# A helical minibinder against a bacterial putative pre-16S rRNA nuclease

The binder covers a largely nonpolar helix face on a bacterial putative pre-16S rRNA nuclease, together with the neighbouring loops and a short stretch of strand. Charged side chains and exposed backbone groups line the edges of this surface.

Target sequence: MPCRKLGGGILPGDHRRKGSMGRVMGLDVGTKTIGIAISDPDQRLASPIQTLSRRSVRIDTARLQALADERGIAAVVVGMPFELDGSEGRSARLARQVGEALGELTGLPIRYVDERYSSVEAERQLIAVDMSRRRRRQVIDQAAAVLILQSYLDYPEIADGV

Starting binder, 71 residues: MSRRRRRSKEAARFAARPVAKYERVLRTSKDREQVKGARVVLRYIYFKYARLFRRFGYHKILKRLKRYINQ

This is the structural model for those sequences.
């Protein structure tokens, strides 16, 4: 392989998906909050990071950009809460809106994951126990983002259809 | 079997898969933030999926997850 060709071809092989190149950020986009998780640089474990209170798409994506820069994020995964028939309802459109705006702002690759693994009817009977309802809600939002991200890290074909 | 039941069965299966991974983080990680995060995730899995785990036969995982509800 000529040196000139090698110098012109920066091309890594394929499996950048294994994530030796940076962290992945996972998002659970809601109407009032965005739950955020990030992975380690080797893309093996998703961890909860924080929950943002929604302001506007512009403000939210600027805050997500700042976090992505700070943490060295190389890609973003957004959960898509499709309707049961597979169509995009209001929640799915909100998630796509944030993902598209973030991709335009940052240039980062944005992947969308069907939330079937994280979108299940909640058990109401466990909700009404404690006055720490606010604290539990913040934890729940972050954990949802973790499951979205961890599902992608473990089974990337969920986004790609492999 | 309906699409809803099939999806619920898949949800239970995939929610059960990361349990062992986060349990291992609790046992072996020296990173306090990872340990704290793993506990959060395990509690969330319990609260959100306990009924599905009962419905689809994940009783051993359900029993293990109960350990993390009260700390």
């Amino acid at each position: 392989m000529p040196c000139r060709k090698l110098g012109g071809g920066i091309l890594p092989g394929d499996h950048r998906r294994k994530g030796s190149m940076g962290r992945v950020m996972g998002l659970d986009v809601g109407t009032k909050t965005i739950g955020i998780a990030i992975s380690d640089p080797d893309q093996r474990l998703a961890s909860p990071i924080q929950t943002l209170s929604r302001r506007s798409v512009r403000i939210d994506t600027a805050r997500l950009q700042a976090l992505a820069d700070e943490r060295g994020i190389a890609a973003v995964v957004v959960g898509m809460p499709f309707e049961l028939d597979g169509s995009e309802g209001r929640s799915a459109r909100l998630a796509r809106q944030v993902g598209e705006a973030l991709g335009e702002l940052t240039g980062l690759p944005i992947r969308y994951v069907d939330e079937r693994y994280s979108s299940v009817e909640a058990e109401r009977q466990l909700i009404a126990v404690d006055m720490s309802r606010r604290r539990r809600r913040q934890v729940i939002d972050q954990a949802a983002a973790v499951l979205i991200l961890q599902s992608y890290l473990d089974y990337p074909e969920i986004a790609d259809g492999v | 079997m309906s699409r809803r039941r099939r999806r619920s069965k898949e949800a239970a299966r995939f929610a059960a898969r990361p349990v062992a991974k986060y349990e291992r983080v609790l046992r072996t990680s020296k990173d306090r933030e990872q340990v704290k995060g793993a506990r959060v995730v395990l509690r969330y899995i319990y609260f959100k999926y306990a009924r599905l785990f009962r419905r689809f036969g994940y009783h051993k995982i359900l029993k293990r997850l109960k350990r993390y509800i009260n700390q």

Binder helix 1 runs from target Y117, past D154 and Y155, to L45. Binder helix 2 lies against the target helix, with binder V40, V41, Y44 and I45 covering target residues between V139 and L147. All structures and binding effects here are computed rather than measured, and they may be mistaken.

Each mutant is compared with the parent sequence, meaning the best design up to that point. Substitutions always refer to the binder and are carried forward only where stated.

## Helix 1 beside the target's Y117 loop

The predicted change in binding for R7H is essentially none. The arginine only grazes target L84, and the histidine grazes target L84 and R116, so little is gained or lost.

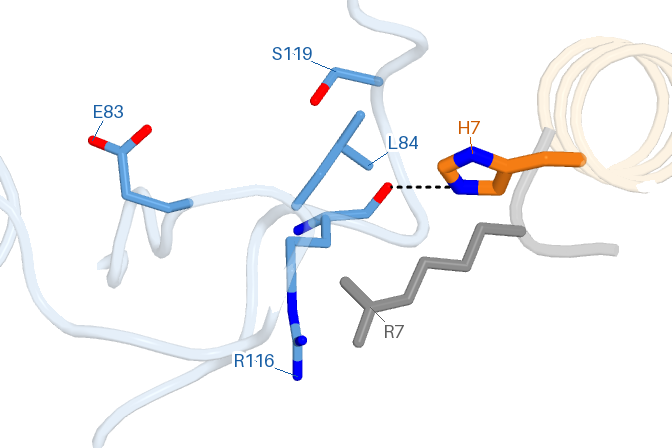
R7H near target E83, L84, R116 and S119, with the old side chain in gray, the new one in orange and target residues in blue. Each close-up shows one of several predicted models, with close polar atoms joined by dashes; the text goes by what most predictions agree on, which may be fewer bonds.

Consider F14V, which is expected to leave binding much as it is. The phenylalanine rests against target Y117 and Y155, whereas the smaller valine just reaches target S151. Binder R17 also loses its hydrogen bond to target Y155. The contacts do not explain why these losses are tolerated.

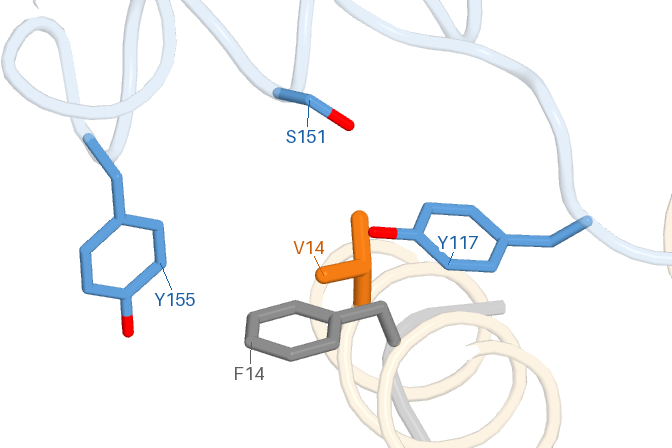
F14V with target Y117, S151 and Y155.

Introduced into this binder, R7T + E10F + V41A is a predicted setback for binding. In the parent sequence, R7 and E10 lightly touch target L84 and Y117 respectively, while V41 sits against target V146. The mutant cannot be placed reliably on the target. Trimming a nonpolar contact at binder position 41 is a plausible cause, but the substitutions cannot be separated.

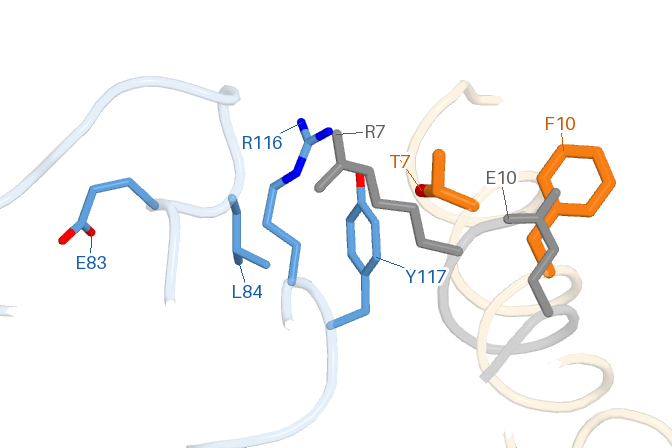
R7T and E10F with target E83, L84, R116 and Y117.

## The two ends of helix 2

In this model, F47R appears to leave the binder better at binding the target. The phenylalanine lies against target L126, and the arginine lies against target M131 instead. Elsewhere, binder R7 and E10 settle onto target L84 and Y117, while target Y155 loses its packing with binder F14 and its hydrogen bond with binder R17. A flexible, charged side chain may suit this edge, which includes target D130, although no salt bridge is seen. F47R enters the parent sequence.

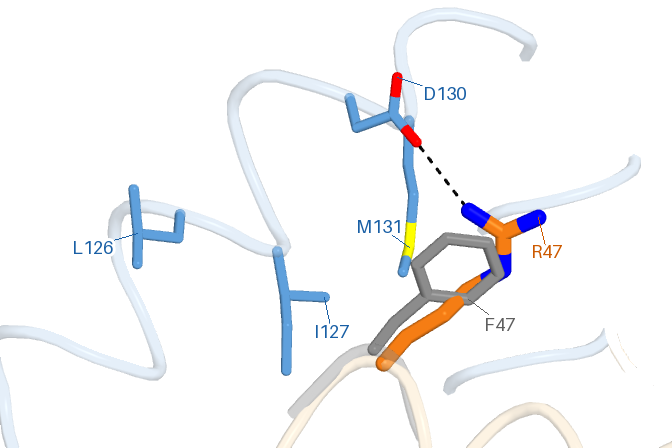
F47R with target L126, I127, D130 and M131.

For Q34M, the computed change in binding is a decrease. The glutamine rests on target L45, but the methionine only brushes it. The substitution seems to give up a polar group without gaining any nonpolar packing in return.

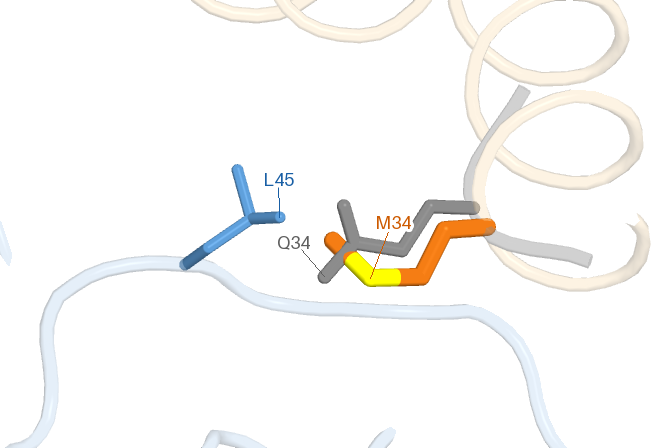
Q34M beside target L45.

Consider L52W, which tends to worsen modelled binding. The leucine makes slight contact with target E123, whereas the tryptophan presses against target V120, and binder K48 gains contact with target S119. These added contacts do not account for the decline, though the large ring may be awkward to accommodate.

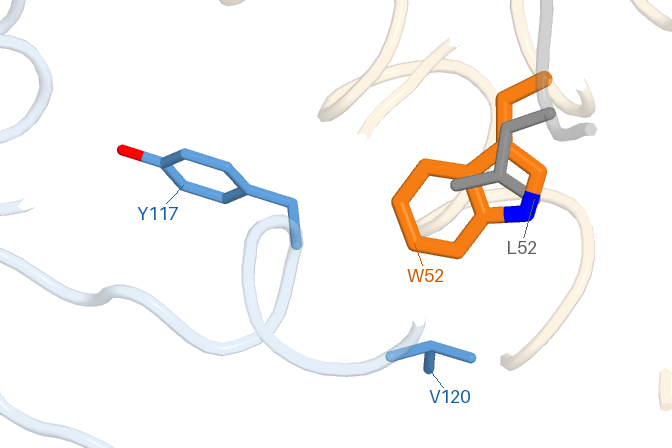
L52W with target Y117 and V120.

## The Y117 loop backbone and the target's helix face

Introduced together, E10R + A11Q + R17K is a setback for predicted binding. Binder position 10 stays against target Y117. Binder A11 forms a backbone-to-backbone hydrogen bond with that tyrosine, and Q11 also bonds to its backbone while adding packing. Binder R17 lies against target Y155, which the lysine scarcely reaches. That loss may contribute, but no substitution is tested alone.

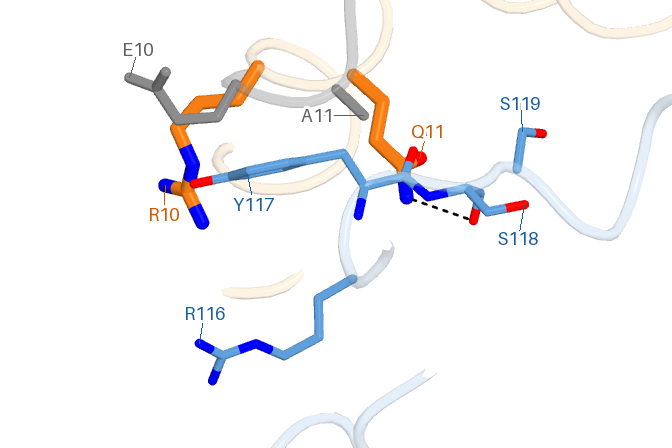
A11Q and E10R with target R116, Y117, S118 and S119.

In this model, A11Q + V40M + K48Q appears to improve the binder's hold on the target. Binder Q11 hydrogen bonds to the backbone of target R116 and rests against target Y117, replacing the alanine's backbone bond. Binder M40 keeps the valine's contact with target V139 and extends to target P48. Binder position 48 gives up its packing with target I127 and only skims target V120 and I140. The longer reach at binder positions 11 and 40 could explain the gain, but the credit belongs to the set, and all three are carried forward.

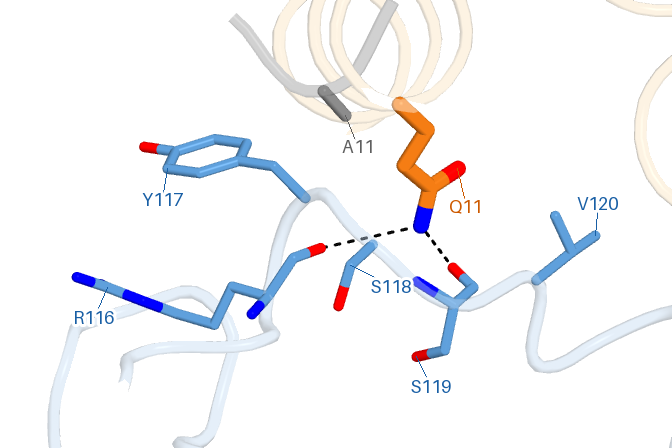
A11Q with target R116, Y117, S118, S119 and V120.

The predicted change in binding for P18N is an increase. The proline makes only glancing contact with target L147 and Q150. The asparagine settles against target L147, and binder M40 gains contact with target Q142. Proline lacks the backbone NH that a regular helix uses for hydrogen bonding, so replacing it may let helix 1 seat better. P18N is kept.

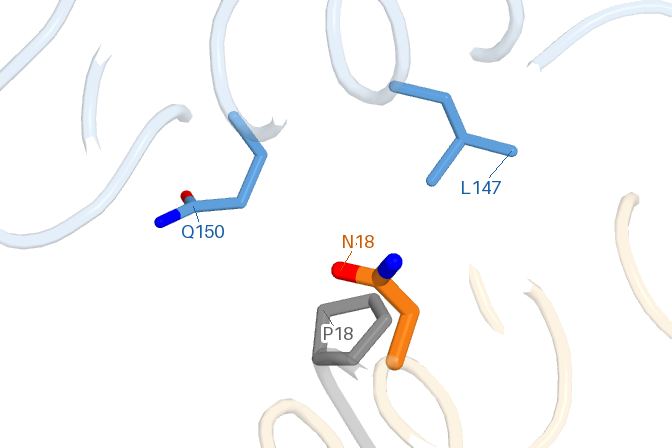
P18N with target L147 and Q150.

## The rim at target L45, D154 and Y155

Consider S8R + K21R + K30G, which is expected to improve binding. Binder positions 8 and 30 have no lasting contact with the target before or after. Binder R21, like the lysine, lies against target L45 and Q150 and forms a salt bridge with target D154. Arginine's broader charged group may serve that bridge better, and glycine may ease the binder's loop, but the unchanged contacts leave the cause open. All three join the parent sequence.

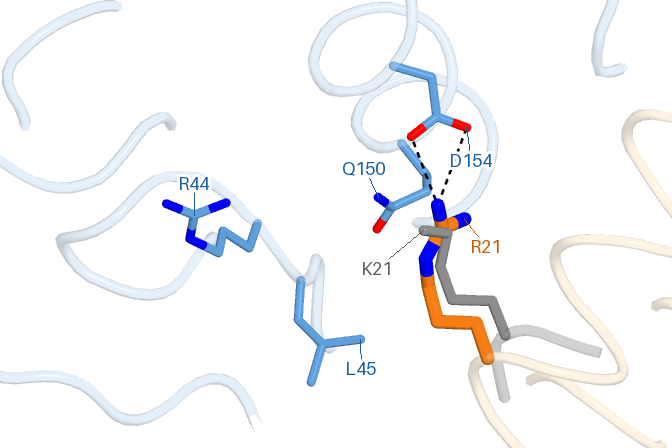
K21R with target R44, L45, Q150 and D154.

Introduced into this binder, Q34E is a neutral change for computed binding. In the current parent sequence the glutamine only brushes target L45, and the glutamate sits more closely against it. Taken with Q34M, this suggests that the position accepts a polar side chain, charged or not, more readily than methionine.

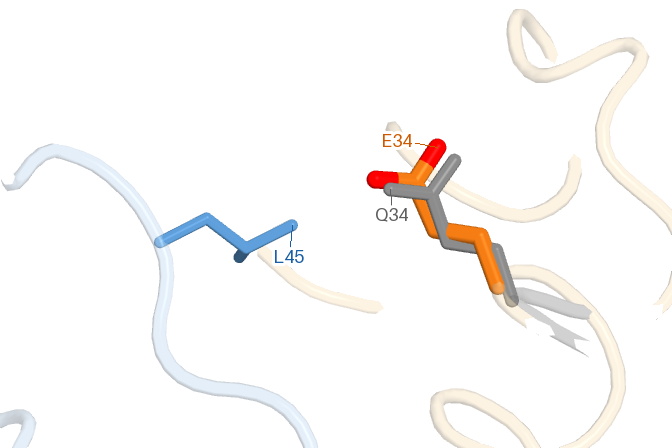
Q34E beside target L45.

In this model, R21V + R47I + L52F appears to leave the binder far worse at binding the target. Binder V21 loses the salt bridge to target D154 and keeps only faint contact with target L45 and Q150. Binder R47 by now has no stable contact, and I47 merely grazes target L126 and I127, while binder F52 loses the leucine's light touch on target V120. The binder shifts, and its F14 comes away from target S118, L147 and S151. Losing the long, basic side chain at position 21 is the likeliest cause, though it is not isolated.

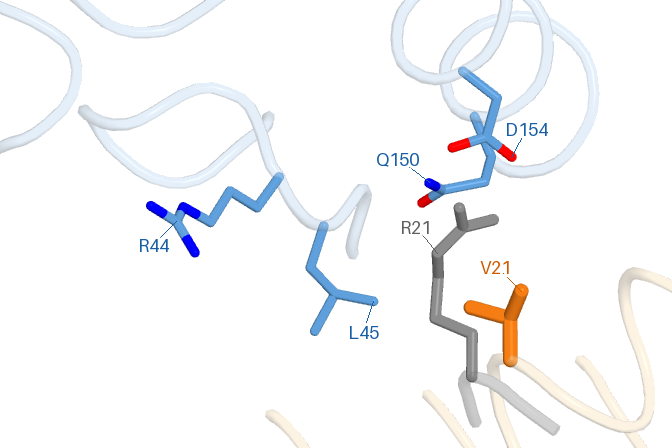
R21V with target R44, L45, Q150 and D154.

For E10R + R17K + Y49S, the predicted change in binding is negligible. Binder K17 keeps the salt bridge to target D154 but loses the arginine's hydrogen bond and packing with target Y155. Binder S49 gives up the tyrosine's contact with target V120 and just reaches target S119, while binder R10 moves closer onto target Y117. Binder Q11 trades packing with target Y117 for S119, and binder F14 trades target L147 for Q150. The gains may offset the losses.

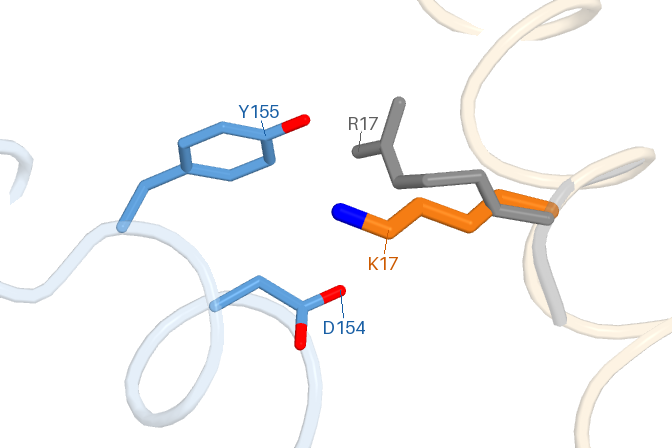
R17K with target D154 and Y155.

## Helix 2 over target V139, Q142 and V146

Consider E10V + R21I + V41W, which is predicted to worsen binding greatly. No reliable placement emerges, so the new contacts are unknown. In the parent sequence, E10 grazes target Y117, R21 pairs with target D154, and V41 fits against target V146. Isoleucine cannot form that salt bridge, and tryptophan may be too large for the valine's space. Either could unseat the binder.

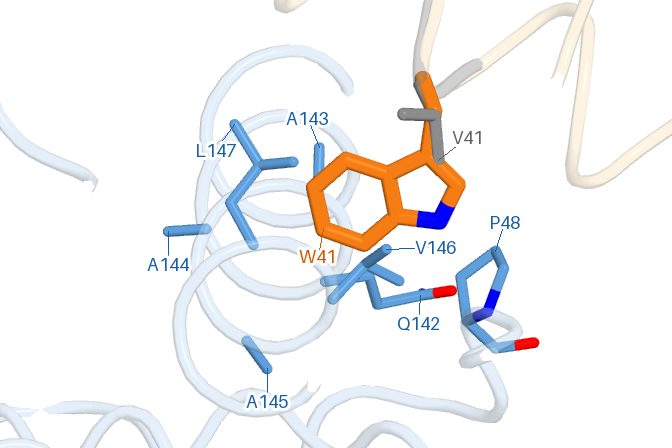
V41W, with the mutant laid onto the parent sequence's pose, near target P48, Q142, A143, V146 and L147.

Introduced into this binder, R8S + Q11S + M40R is a modelled setback. Binder position 8 still has no lasting contact. Binder Q11 hydrogen bonds to the backbone of target R116 and S119 and rests against target Y117 and V120, whereas serine only skims target Y117 and S119. Binder R40 keeps the methionine's contacts with target P48 and V139 and exchanges packing with target Q142 for a hydrogen bond. Serine is probably too short to hold the loop, although a charge beside nonpolar residues at position 40 could also cost something.

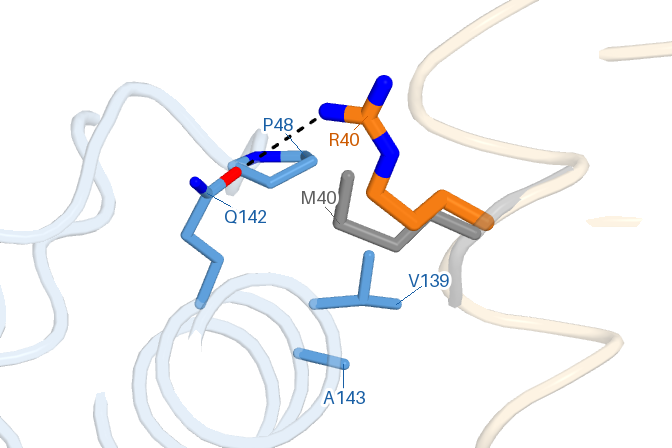
M40R with target P48, V139, Q142 and A143.

## The margins of the interface

In this model, E10R + R39K + Y49S appears to leave the binder no better or worse at binding. Binder R10 again closes onto target Y117, position 39 has no stable contact either way, and S49 loses the tyrosine's contact with target V120. Binder Q11 loses its packing with target Y117, and binder F14 moves from target L147 to Q150. The tyrosine at position 49 thus seems dispensable, at least alongside E10R.

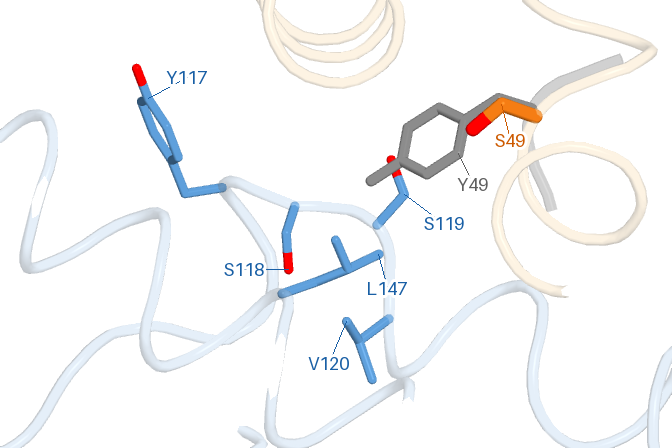
Y49S with target Y117, S118, S119, V120 and L147.

The computed change in binding for A50S is about nil. Neither side chain makes lasting contact with the target, which fits the lack of effect from an added hydroxyl.

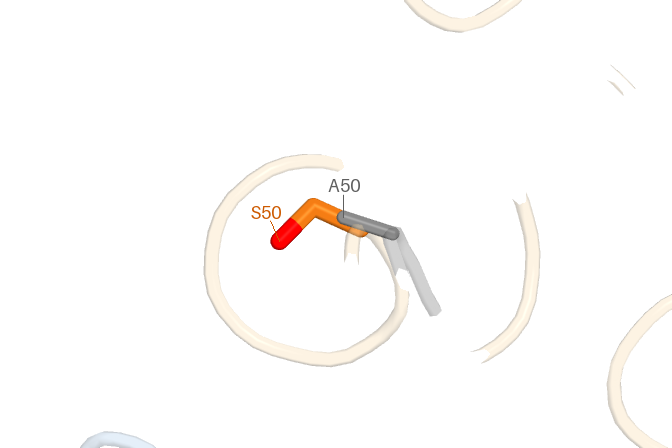
A50S, with no target residue close enough to be drawn.

Consider E10R + R17K + K66R, which tends to leave predicted binding alone. Binder position 10 touches target Y117 only lightly in both forms, and position 66, in helix 3, has no stable contact. Binder Q11 loses its packing with target Y117. Binder K17 again lets go of target Y155 while keeping the salt bridge to target D154, which suggests that a positive charge is enough here in this parent sequence.

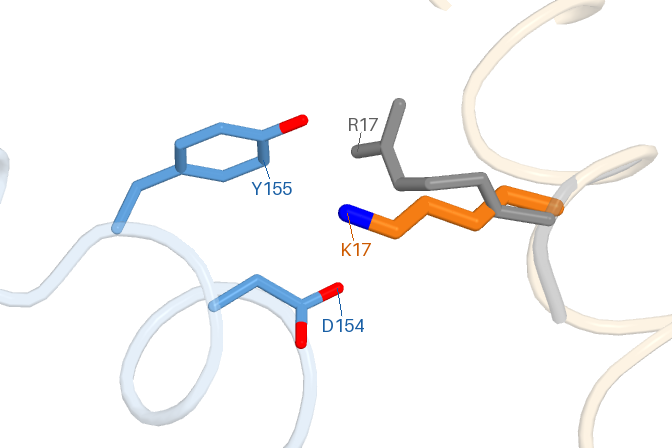
R17K beside target D154 and Y155.

## The interface as a whole

The best design carries S8R + A11Q + P18N + K21R + K30G + V40M + F47R + K48Q. It is predicted to bind far better than the starting binder, and its interface is modelled with confidence.

Final sequence: MSRRRRRRKEQARFAARNVARYERVLRTSGDREQVKGARMVLRYIYRQYARLFRRFGYHKILKRLKRYINQ

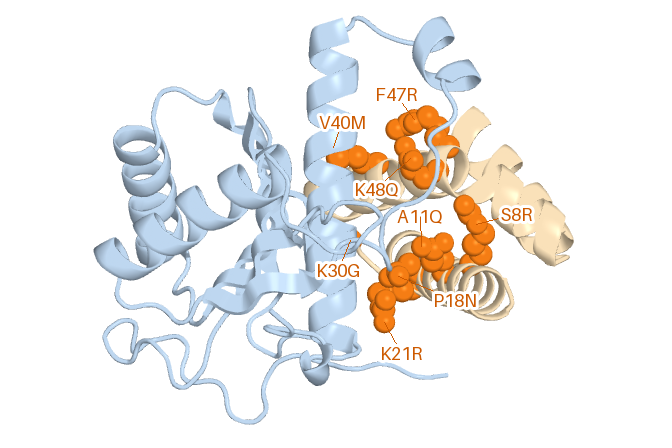
The whole final complex, with the target in pale blue, the binder in pale orange and the side chains that differ from the start as orange spheres.

The predictions favor a binder that covers the target helix with well-fitted nonpolar side chains: M40 across target P48, V139 and Q142, a compact V41 on target V146, and Y44 over target I140, A143, A144 and L147. Binder Y22 and V25 cover target L45, and Y22 also hydrogen bonds to target Q150 and the A46 backbone. Binder Y22, V25 and Y44 are never varied, so their case rests on contacts alone. Binder F14 lies broadly against the target, although valine is tolerated there in the starting design.

Around that centre, the favored designs have long polar side chains. Glutamine at binder position 11 reaches the backbone of the target's Y117 loop, and basic residues at binder positions 17 and 21 pair with target D154. The gains isolated by single substitutions are asparagine in place of proline at position 18, beside target L147, and arginine in place of phenylalanine at position 47.

The predictions disfavor methionine at binder position 34 and tryptophan at 52. On the less direct evidence of combined substitutions, they also argue against a branched nonpolar residue at 21, a much smaller or larger residue at 41, and serine at 11 together with arginine at 40.